The target is a RusA family crossover junction endodeoxyribonuclease from Actinomycetes, or possibly one domain of it. The site lies mostly on its β-strands and neighbouring loops, and offers a mixture of aromatic, small polar and charged side chains.

Target sequence: MISFFVPGTPAGQGSKTFYGKGRMAESSKKLKPWRDEVTRVAKLHALDAPIDLPVRVYATFWIERPGRPKFADYPATPFDLDKLCRGVGDALQQSGLLKDDSRIVTWVAKKRWALDTPGASISIEPVTPAD

The starting binder, an antibody Fv: VH: QVQLQQSGPELVKPGVSVKISCKASGYNFTYFYMYWVKQRPGQGLEWIGWINPGNGKTKYNEKFKGKATLTADTSSSTASMQLSSLTSEDSAVYFCARYSLAEKSYWGQGTSVTVSS VL: DIVLTQSPASLAVSLGQRATISCRASESVSQPLLEFINWYQQKPGQPPKLLIYRLDDLASGIPARFSGSGSRTDFTLTINPVEADDVATYYCQQDLNGPMTFGSGTKLEIK

Predicted starting complex, target first:
Amino acid sequence: MISFFVPGTPAGQGSKTFYGKGRMAESSKKLKPWRDEVTRVAKLHALDAPIDLPVRVYATFWIERPGRPKFADYPATPFDLDKLCRGVGDALQQSGLLKDDSRIVTWVAKKRWALDTPGASISIEPVTPAD
Amino acid sequence: QVQLQQSGPELVKPGVSVKISCKASGYNFTYFYMYWVKQRPGQGLEWIGWINPGNGKTKYNEKFKGKATLTADTSSSTASMQLSSLTSEDSAVYFCARYSLAEKSYWGQGTSVTVSS
Amino acid sequence: DIVLTQSPASLAVSLGQRATISCRASESVSQPLLEFINWYQQKPGQPPKLLIYRLDDLASGIPARFSGSGSRTDFTLTINPVEADDVATYYCQQDLNGPMTFGSGTKLEIK
């Protein structure tokens, strides 16, 4: 079982961004720094061999609250939760913490307004049939 | 089913040592930390420490350093705690518990240790 | 070490009413670490039973009349409505990178 926090501005890769180089470039500019930071922090927790068994991943994305949010209680805005999870999965694999992001058989994921530091709280543990 | 089966009650004299066992079943013993908790009669819960059964690494609550020693035997899937130089302050129920962030928690049934002269 | 102080130490609540149990941490829990705040129920002669984990998520098999909330230093377990089976002692717990600590405990009784 491994747990860590990655400070930063969570970003997800937009799907189907063939149109306009500017749109793709902007998405890359936000995603790459975030995914690089997730990878860096996750690598600090990789010790011997990559985890190569079924896992559950918990992810809470702490989103910086704007001054006038469209939704006061939840960050229900364009940072699609599934896109954020995909970015974390890629980073966990890239870091060597997971052998392959296909080992993730369950996501427990949330978006919340950050109270302090924006980022992601990430925890990984094996799945057992009794759980 | 995940089960943590602890050894039976201990009635011991002051100054000796006792070893409490916690046998795990229903999951891969090396995948999860095991931790230990002390509860004196009518009192709250105190964390003693944890052990990583996969590599034997431990961490102790400073209060229990020198008092408790945690070990794990992967061949028998058993975590153990030795309590040394027993005094009346060590009379308590001791629990083992599997450390997890999952929606379920698993605790042993508890082992009563009574230190009397 | 983070000391968790619960209040009240005991309370008596009528069946069907609301019970509120407070847990105060000696240090502010930054919001990324709130997911290490849990609540347990313990009945005499039994090990603790997980009620709430990750601050406000219900543990498996726990009815929705239990809820958790809080931030920084102040955390709350709410039981609404209280039922006879809820007679027990309740503990908050923090599981941060230090020594794990439990709250002082709150005994719930039916009046």

Each chain is numbered sequentially, without an antibody numbering scheme. Binder residues are marked VH or VL, and unmarked residues belong to the target. All structures, and all verdicts on whether a mutation helps or hurts, are computed rather than measured.

At the outset, CDR-H3 hydrogen-bonds to E125 and rests against M1, CDR-H1 covers L53, P126 and T128, and the VL loops reach F5, W62, Y58 and K110. Each design is made from, and compared with, the best so far, called the incumbent.

What are S to L at VH position 100 and K to V at VH position 104 likely to do to binding? Likely diminish it greatly, so the starting design stays.

In the incumbent's CDR-H3, VH S100 hydrogen-bonds to E125 and VH K104 to the backbone of A130. Leucine and valine side chains can make neither bond, and the variant cannot be placed reliably on the target. Losing those polar groups is a plausible cause, though the mutations cannot be judged separately.

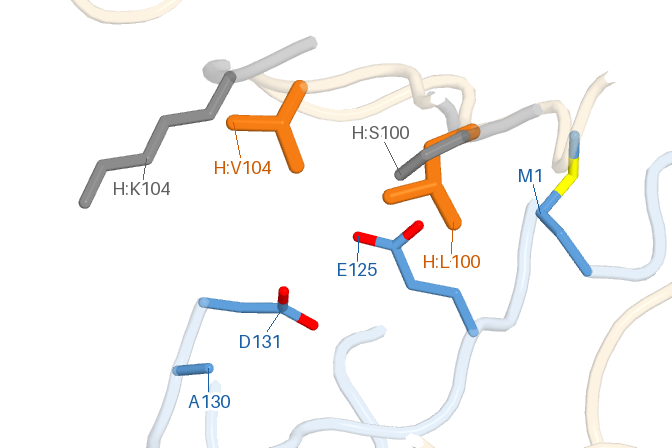
S to L at VH position 100 and K to V at VH position 104 near M1, E125, A130 and D131, with old side chains gray, new ones orange and target residues blue. Dashes in these pictures mark polar contacts in a single prediction; the description keeps to bonds found in a majority of the models.

Do P to L at VL position 32 and D to I at VL position 56 make this a better binder? No, the prediction is a far worse one, and both are dropped.

VL P32 in CDR-L1 lies against F5, while VL D56 in CDR-L2 forms salt bridges with K110 and R112. The variant has no dependable pose. Replacing proline may loosen the loop, and isoleucine offers a basic patch no opposite charge.

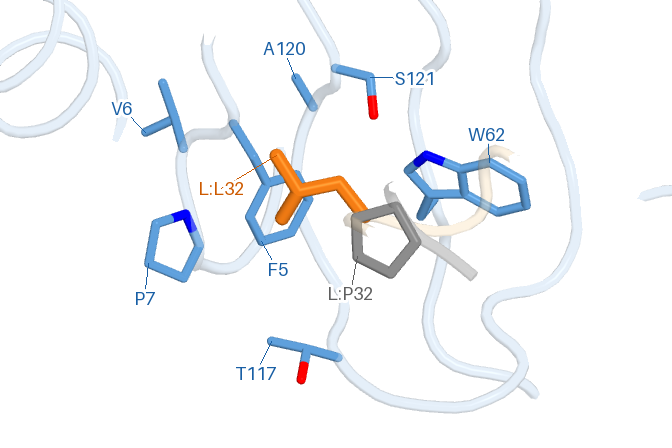
P to L at VL position 32 near F5, P7 and W62, with the variant laid onto the earlier design's pose.

Could you say whether Y to N at VH position 33 is a favourable change? Yes, it is predicted to be favourable, and this design becomes the incumbent.

Neither residue keeps a steady contact with the target from this CDR-H1 position, so the contacts do not explain the gain.

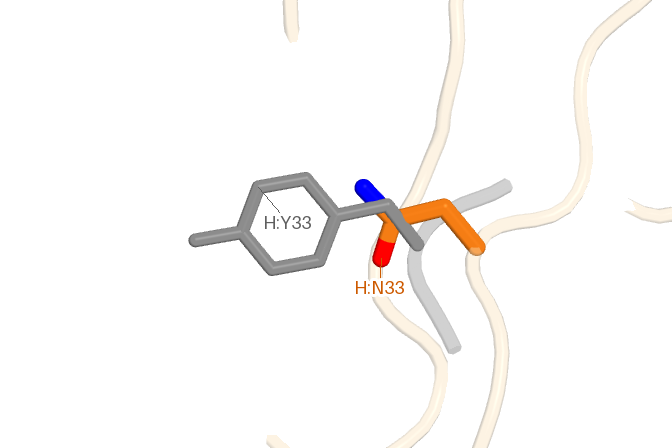
Y to N at VH position 33, with no target residue near enough to be drawn.

In which direction do A to K at VH position 102 and L to E at VL position 34 shift affinity? Upward; predicted affinity rises, and both are carried forward.

VH K102 keeps alanine's backbone hydrogen bonds to Y58 and E125 and adds packing against R56, presumably through its long hydrocarbon stem. In CDR-L1, VL E34 settles against W62 and L115, which leucine only grazes.

The pose also shifts. VH E103 gains a salt bridge with R56 but approaches the like-charged D131, and VL E35 packs against T60. Meanwhile VH Y27 leaves T128, and VL Q31 leaves W62 and the L115 backbone. The benefit could come from either mutation or from the rearrangement.

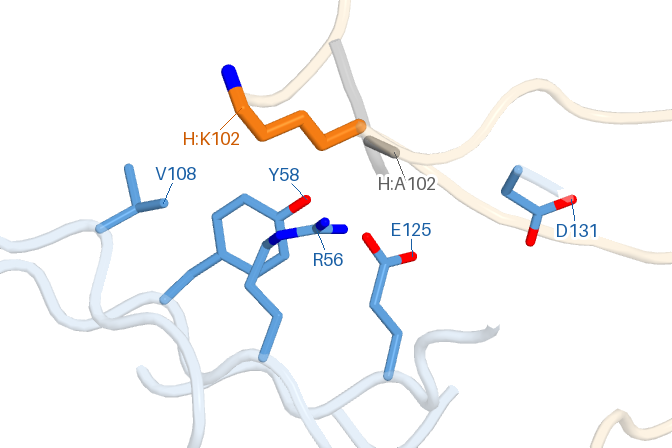
A to K at VH position 102 near R56, Y58 and E125.

Do T to K at VH position 30, Y to N at VH position 31 and D to Y at VL position 95 weaken binding? Yes, predicted binding falls sharply, and the incumbent stands.

VH position 30 has no stable contact before or after. VH N31 gives up tyrosine's packing on L53, and VL Y95 in CDR-L3 loses aspartate's backbone hydrogen bond to S3. The binder shifts, parting VL E34 from W62 and VH E103 from D131. None of the new residues takes hold, which may account for the decline.

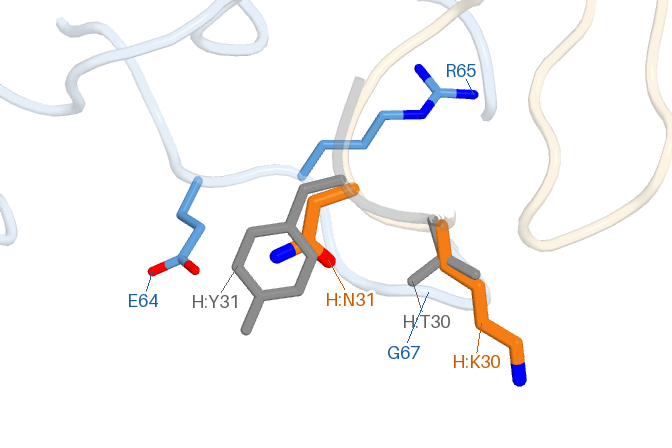
Y to N at VH position 31 and T to K at VH position 30 near E64, R65 and G67, with the old binder laid onto the new pose.

What are E to S at VL position 35 and R to T at VL position 54 likely to do to binding? Likely reduce it a great deal, so neither is kept.

In the incumbent, VL E35 lies against T60, W62 and S121 and pairs with K110. VL R54 in CDR-L2 rests on Y58 and hydrogen-bonds to T60 and S123. Afterwards, serine offers only a hydrogen bond to T60, and threonine merely brushes K110. VL D57 picks up a salt bridge with K110, but VL L96 leaves F4 and VL N97 leaves H45. The shorter side chains seem unable to reach across these strands.

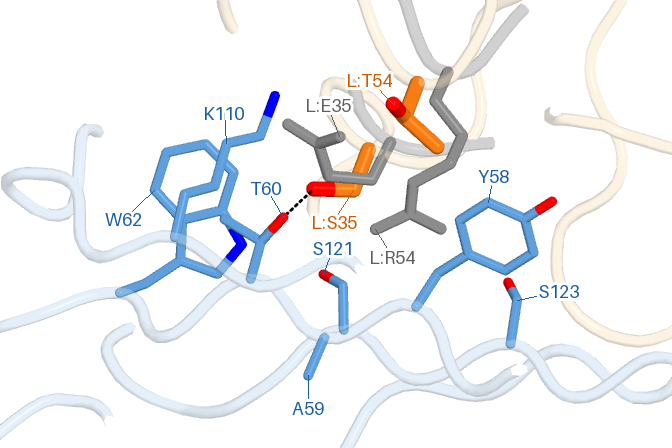
E to S at VL position 35 and R to T at VL position 54 near Y58, T60, W62 and K110.

Does R to S at VL position 54, alone, make this a better binder? No, a much worse one is predicted, and arginine stays.

No trustworthy pose emerges. This single mutation shows that VL R54 matters in its own right, probably because its long side chain can both cover Y58 and reach polar neighbours.

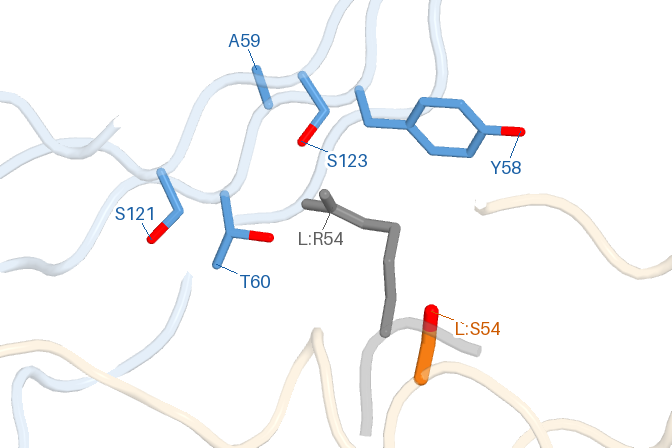
R to S at VL position 54 near Y58, T60 and S123.

Could you say whether Y to N at VH position 31, by itself, is favourable? No, it is computed to be strongly unfavourable and is set aside.

VH Y31 packs against the hydrophobic L53, and with asparagine the binder's placement becomes uncertain. In this incumbent, the ring appears to help seat CDR-H1.

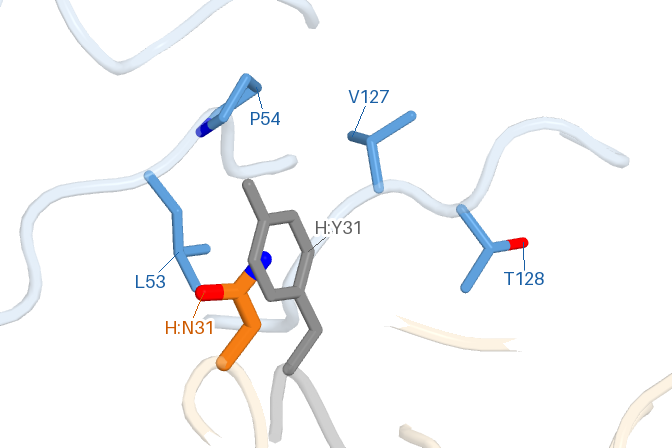
Y to N at VH position 31 near L53, P54 and T128.

Which way does affinity move with Y to N at VH position 31, D to Y at VL position 95 and P to E at VL position 99? Upward, by prediction, and all three enter the incumbent.

Here VH N31 does pack on L53, so a ring is not essential. VL Y95 trades the backbone bond to S3 for packing on M1 and S3 and a hydrogen bond to the M1 backbone. VH S100 loses its bond to E125. VL position 99 has no lasting contact either way, though removing proline might let CDR-L3 accommodate the tyrosine.

That remains a guess, since the earlier design with VH N31 and VL Y95 also differs at VH position 30. A mutation's value can depend on its companions.

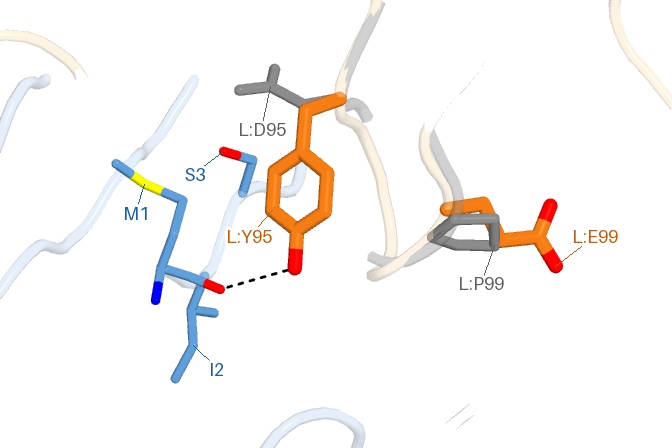
D to Y at VL position 95 and P to E at VL position 99, with M1, I2 and S3.

Do Y to K at VH position 35, R to Q at VH position 98 and R to F at VL position 54 weaken binding? Yes, severely in the model, and none is retained.

In the incumbent, VH Y35 only skims M1 and VH R98 only skims T128. VL R54 covers Y58 and hydrogen-bonds to T60, despite the like charge of nearby K110. Phenylalanine could in principle pack but cannot supply that bond. With no reliable pose and three mutations at once, the cause stays open.

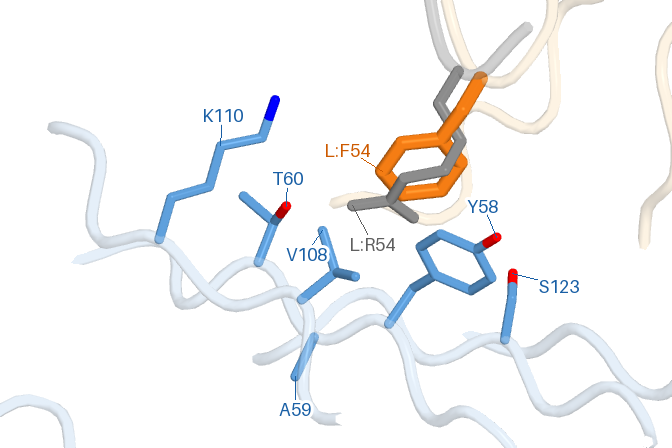
R to F at VL position 54 near Y58, T60 and K110, with the variant laid onto the earlier design's pose.

What are E to T at VH position 103 and S to T at VL position 30 likely to do to binding? Likely enhance it, and this design takes over as incumbent.

VH E103 pairs with R56 and touches V127, but sits near the acidic D131. Neutral VH T103 hydrogen-bonds to R56 and the P126 backbone, and its own backbone bonds to E125. VL T30 gains a backbone hydrogen bond to T117, where serine has no steady contact.

VH S100 regains E125, while the bonds from VH K102 to Y58 and VL R54 to T60 disappear, as does VL Y95's packing on S3. Less repulsion and a better fit around E125 may explain the gain, but neither mutation is tested alone.

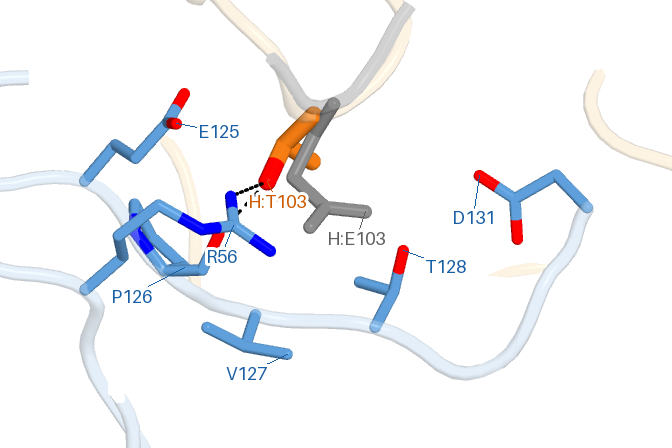
E to T at VH position 103 near R56, E125, P126 and D131.

Does N to F at VH position 55 make this a better binder? No, it is predicted to be about the same, so the incumbent remains.

In CDR-H2, asparagine scarcely reaches L47 and D48, whereas phenylalanine packs against D48 and A49. VH K57 also gains a hydrogen bond to the A46 backbone, and VL R54 regains T60. Added contacts evidently need not improve a design.

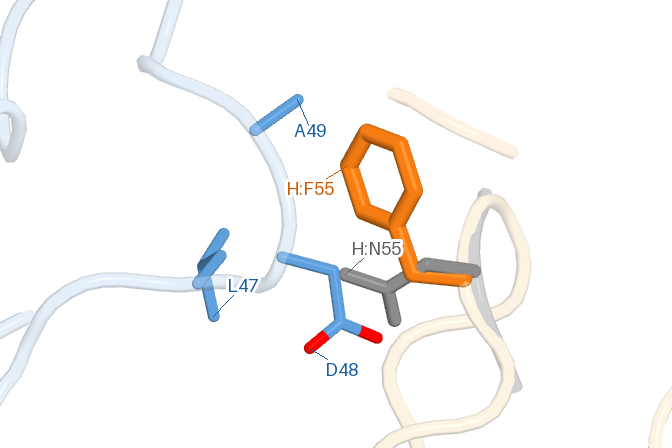
N to F at VH position 55 near L47, D48 and A49.

Could you say whether Y to N at VH position 99, L to N at VH position 101 and K to Y at VH position 102 are favourable together? No, they are predicted to be highly unfavourable and are discarded.

VH Y99 and VH L101 both lie against M1, and the leucine also meets Y58 and bonds through its backbone to E125. The asparagines make only glancing contact. VH Y102 keeps lysine's contacts and adds Y58, yet VH S100 loses E125, and VH T103 loses R56 and E125. The hydrophobic packing may be what holds CDR-H3 in place for its hydrogen bonds.

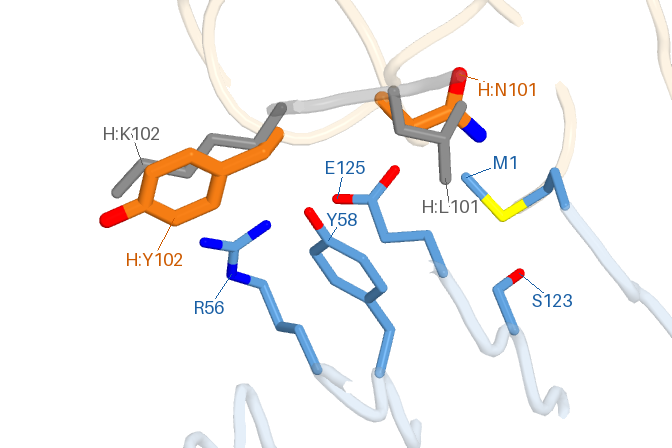
L to N at VH position 101 and K to Y at VH position 102 near M1, R56, Y58 and E125.

Does F to W at VL position 36 weaken binding? Yes, it is expected to, and phenylalanine stays.

VL F36 in CDR-L1 sits against S3, F4 and S121. Tryptophan keeps these and adds F5 and I122, so the contacts alone do not explain the loss. The larger ring may fit less comfortably.

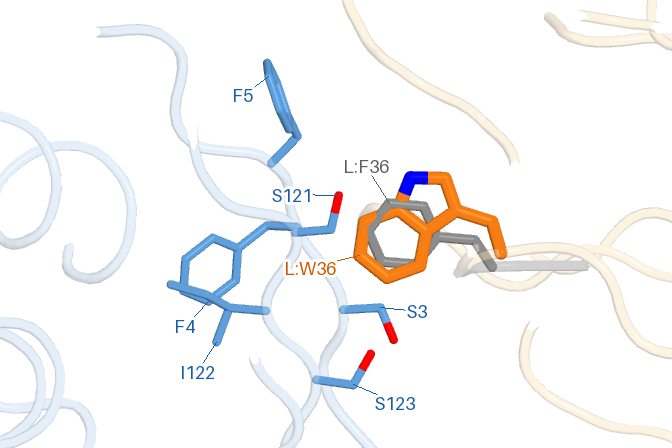
F to W at VL position 36 near S3, F4, F5, S121 and I122.

The best design overall is the last incumbent, predicted to bind far better than the start. It carries VH N31, VH N33, VH K102 and VH T103, with VL T30, VL E34, VL Y95 and VL E99.

Its sequence: VH: QVQLQQSGPELVKPGVSVKISCKASGYNFTNFNMYWVKQRPGQGLEWIGWINPGNGKTKYNEKFKGKATLTADTSSSTASMQLSSLTSEDSAVYFCARYSLKTKSYWGQGTSVTVSS VL: DIVLTQSPASLAVSLGQRATISCRASESVTQPLEEFINWYQQKPGQPPKLLIYRLDDLASGIPARFSGSGSRTDFTLTINPVEADDVATYYCQQYLNGEMTFGSGTKLEIK

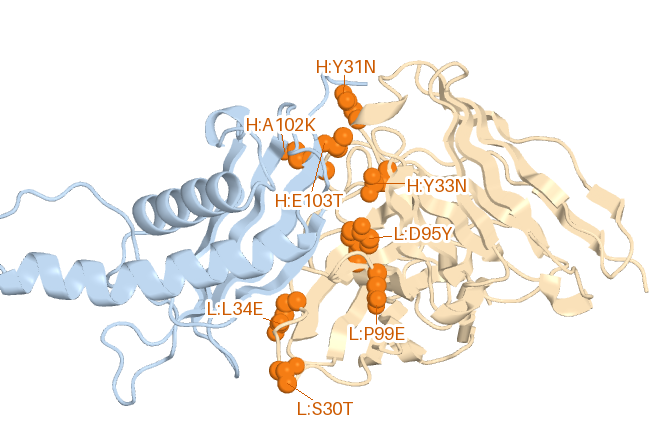
The whole final complex, with the target pale blue, the binder pale orange and side chains that differ from the start as orange spheres.

Against this target, the predictions favour a CDR-H3 that combines hydrophobic packing with hydrogen bonding. VH Y99 and VH L101 cover M1, while small polar VH S100 and the loop's backbone engage E125. Long VH K102 and neutral VH T103 meet R56, and VH R98 and VH Y106 engage D131. Nearby, VH F32 covers P126 and T128.

In VL, they favour arginine at position 54 over Y58, glutamate at position 35 reaching K110, and phenylalanine rather than tryptophan at position 36. VL P32 and VL E34 cover the aromatic patch of F5 and W62. VL Y95 on M1 and VH N31 on L53 are supported only as a set with VL E99.

The predictions argue against shortening VL R54, and against combinations that make CDR-H3's hydrophobic contacts polar or replace hydrogen-bonding and salt-bridging side chains with hydrophobic ones. Extra bulk that merely touches more of the target brings no expected gain.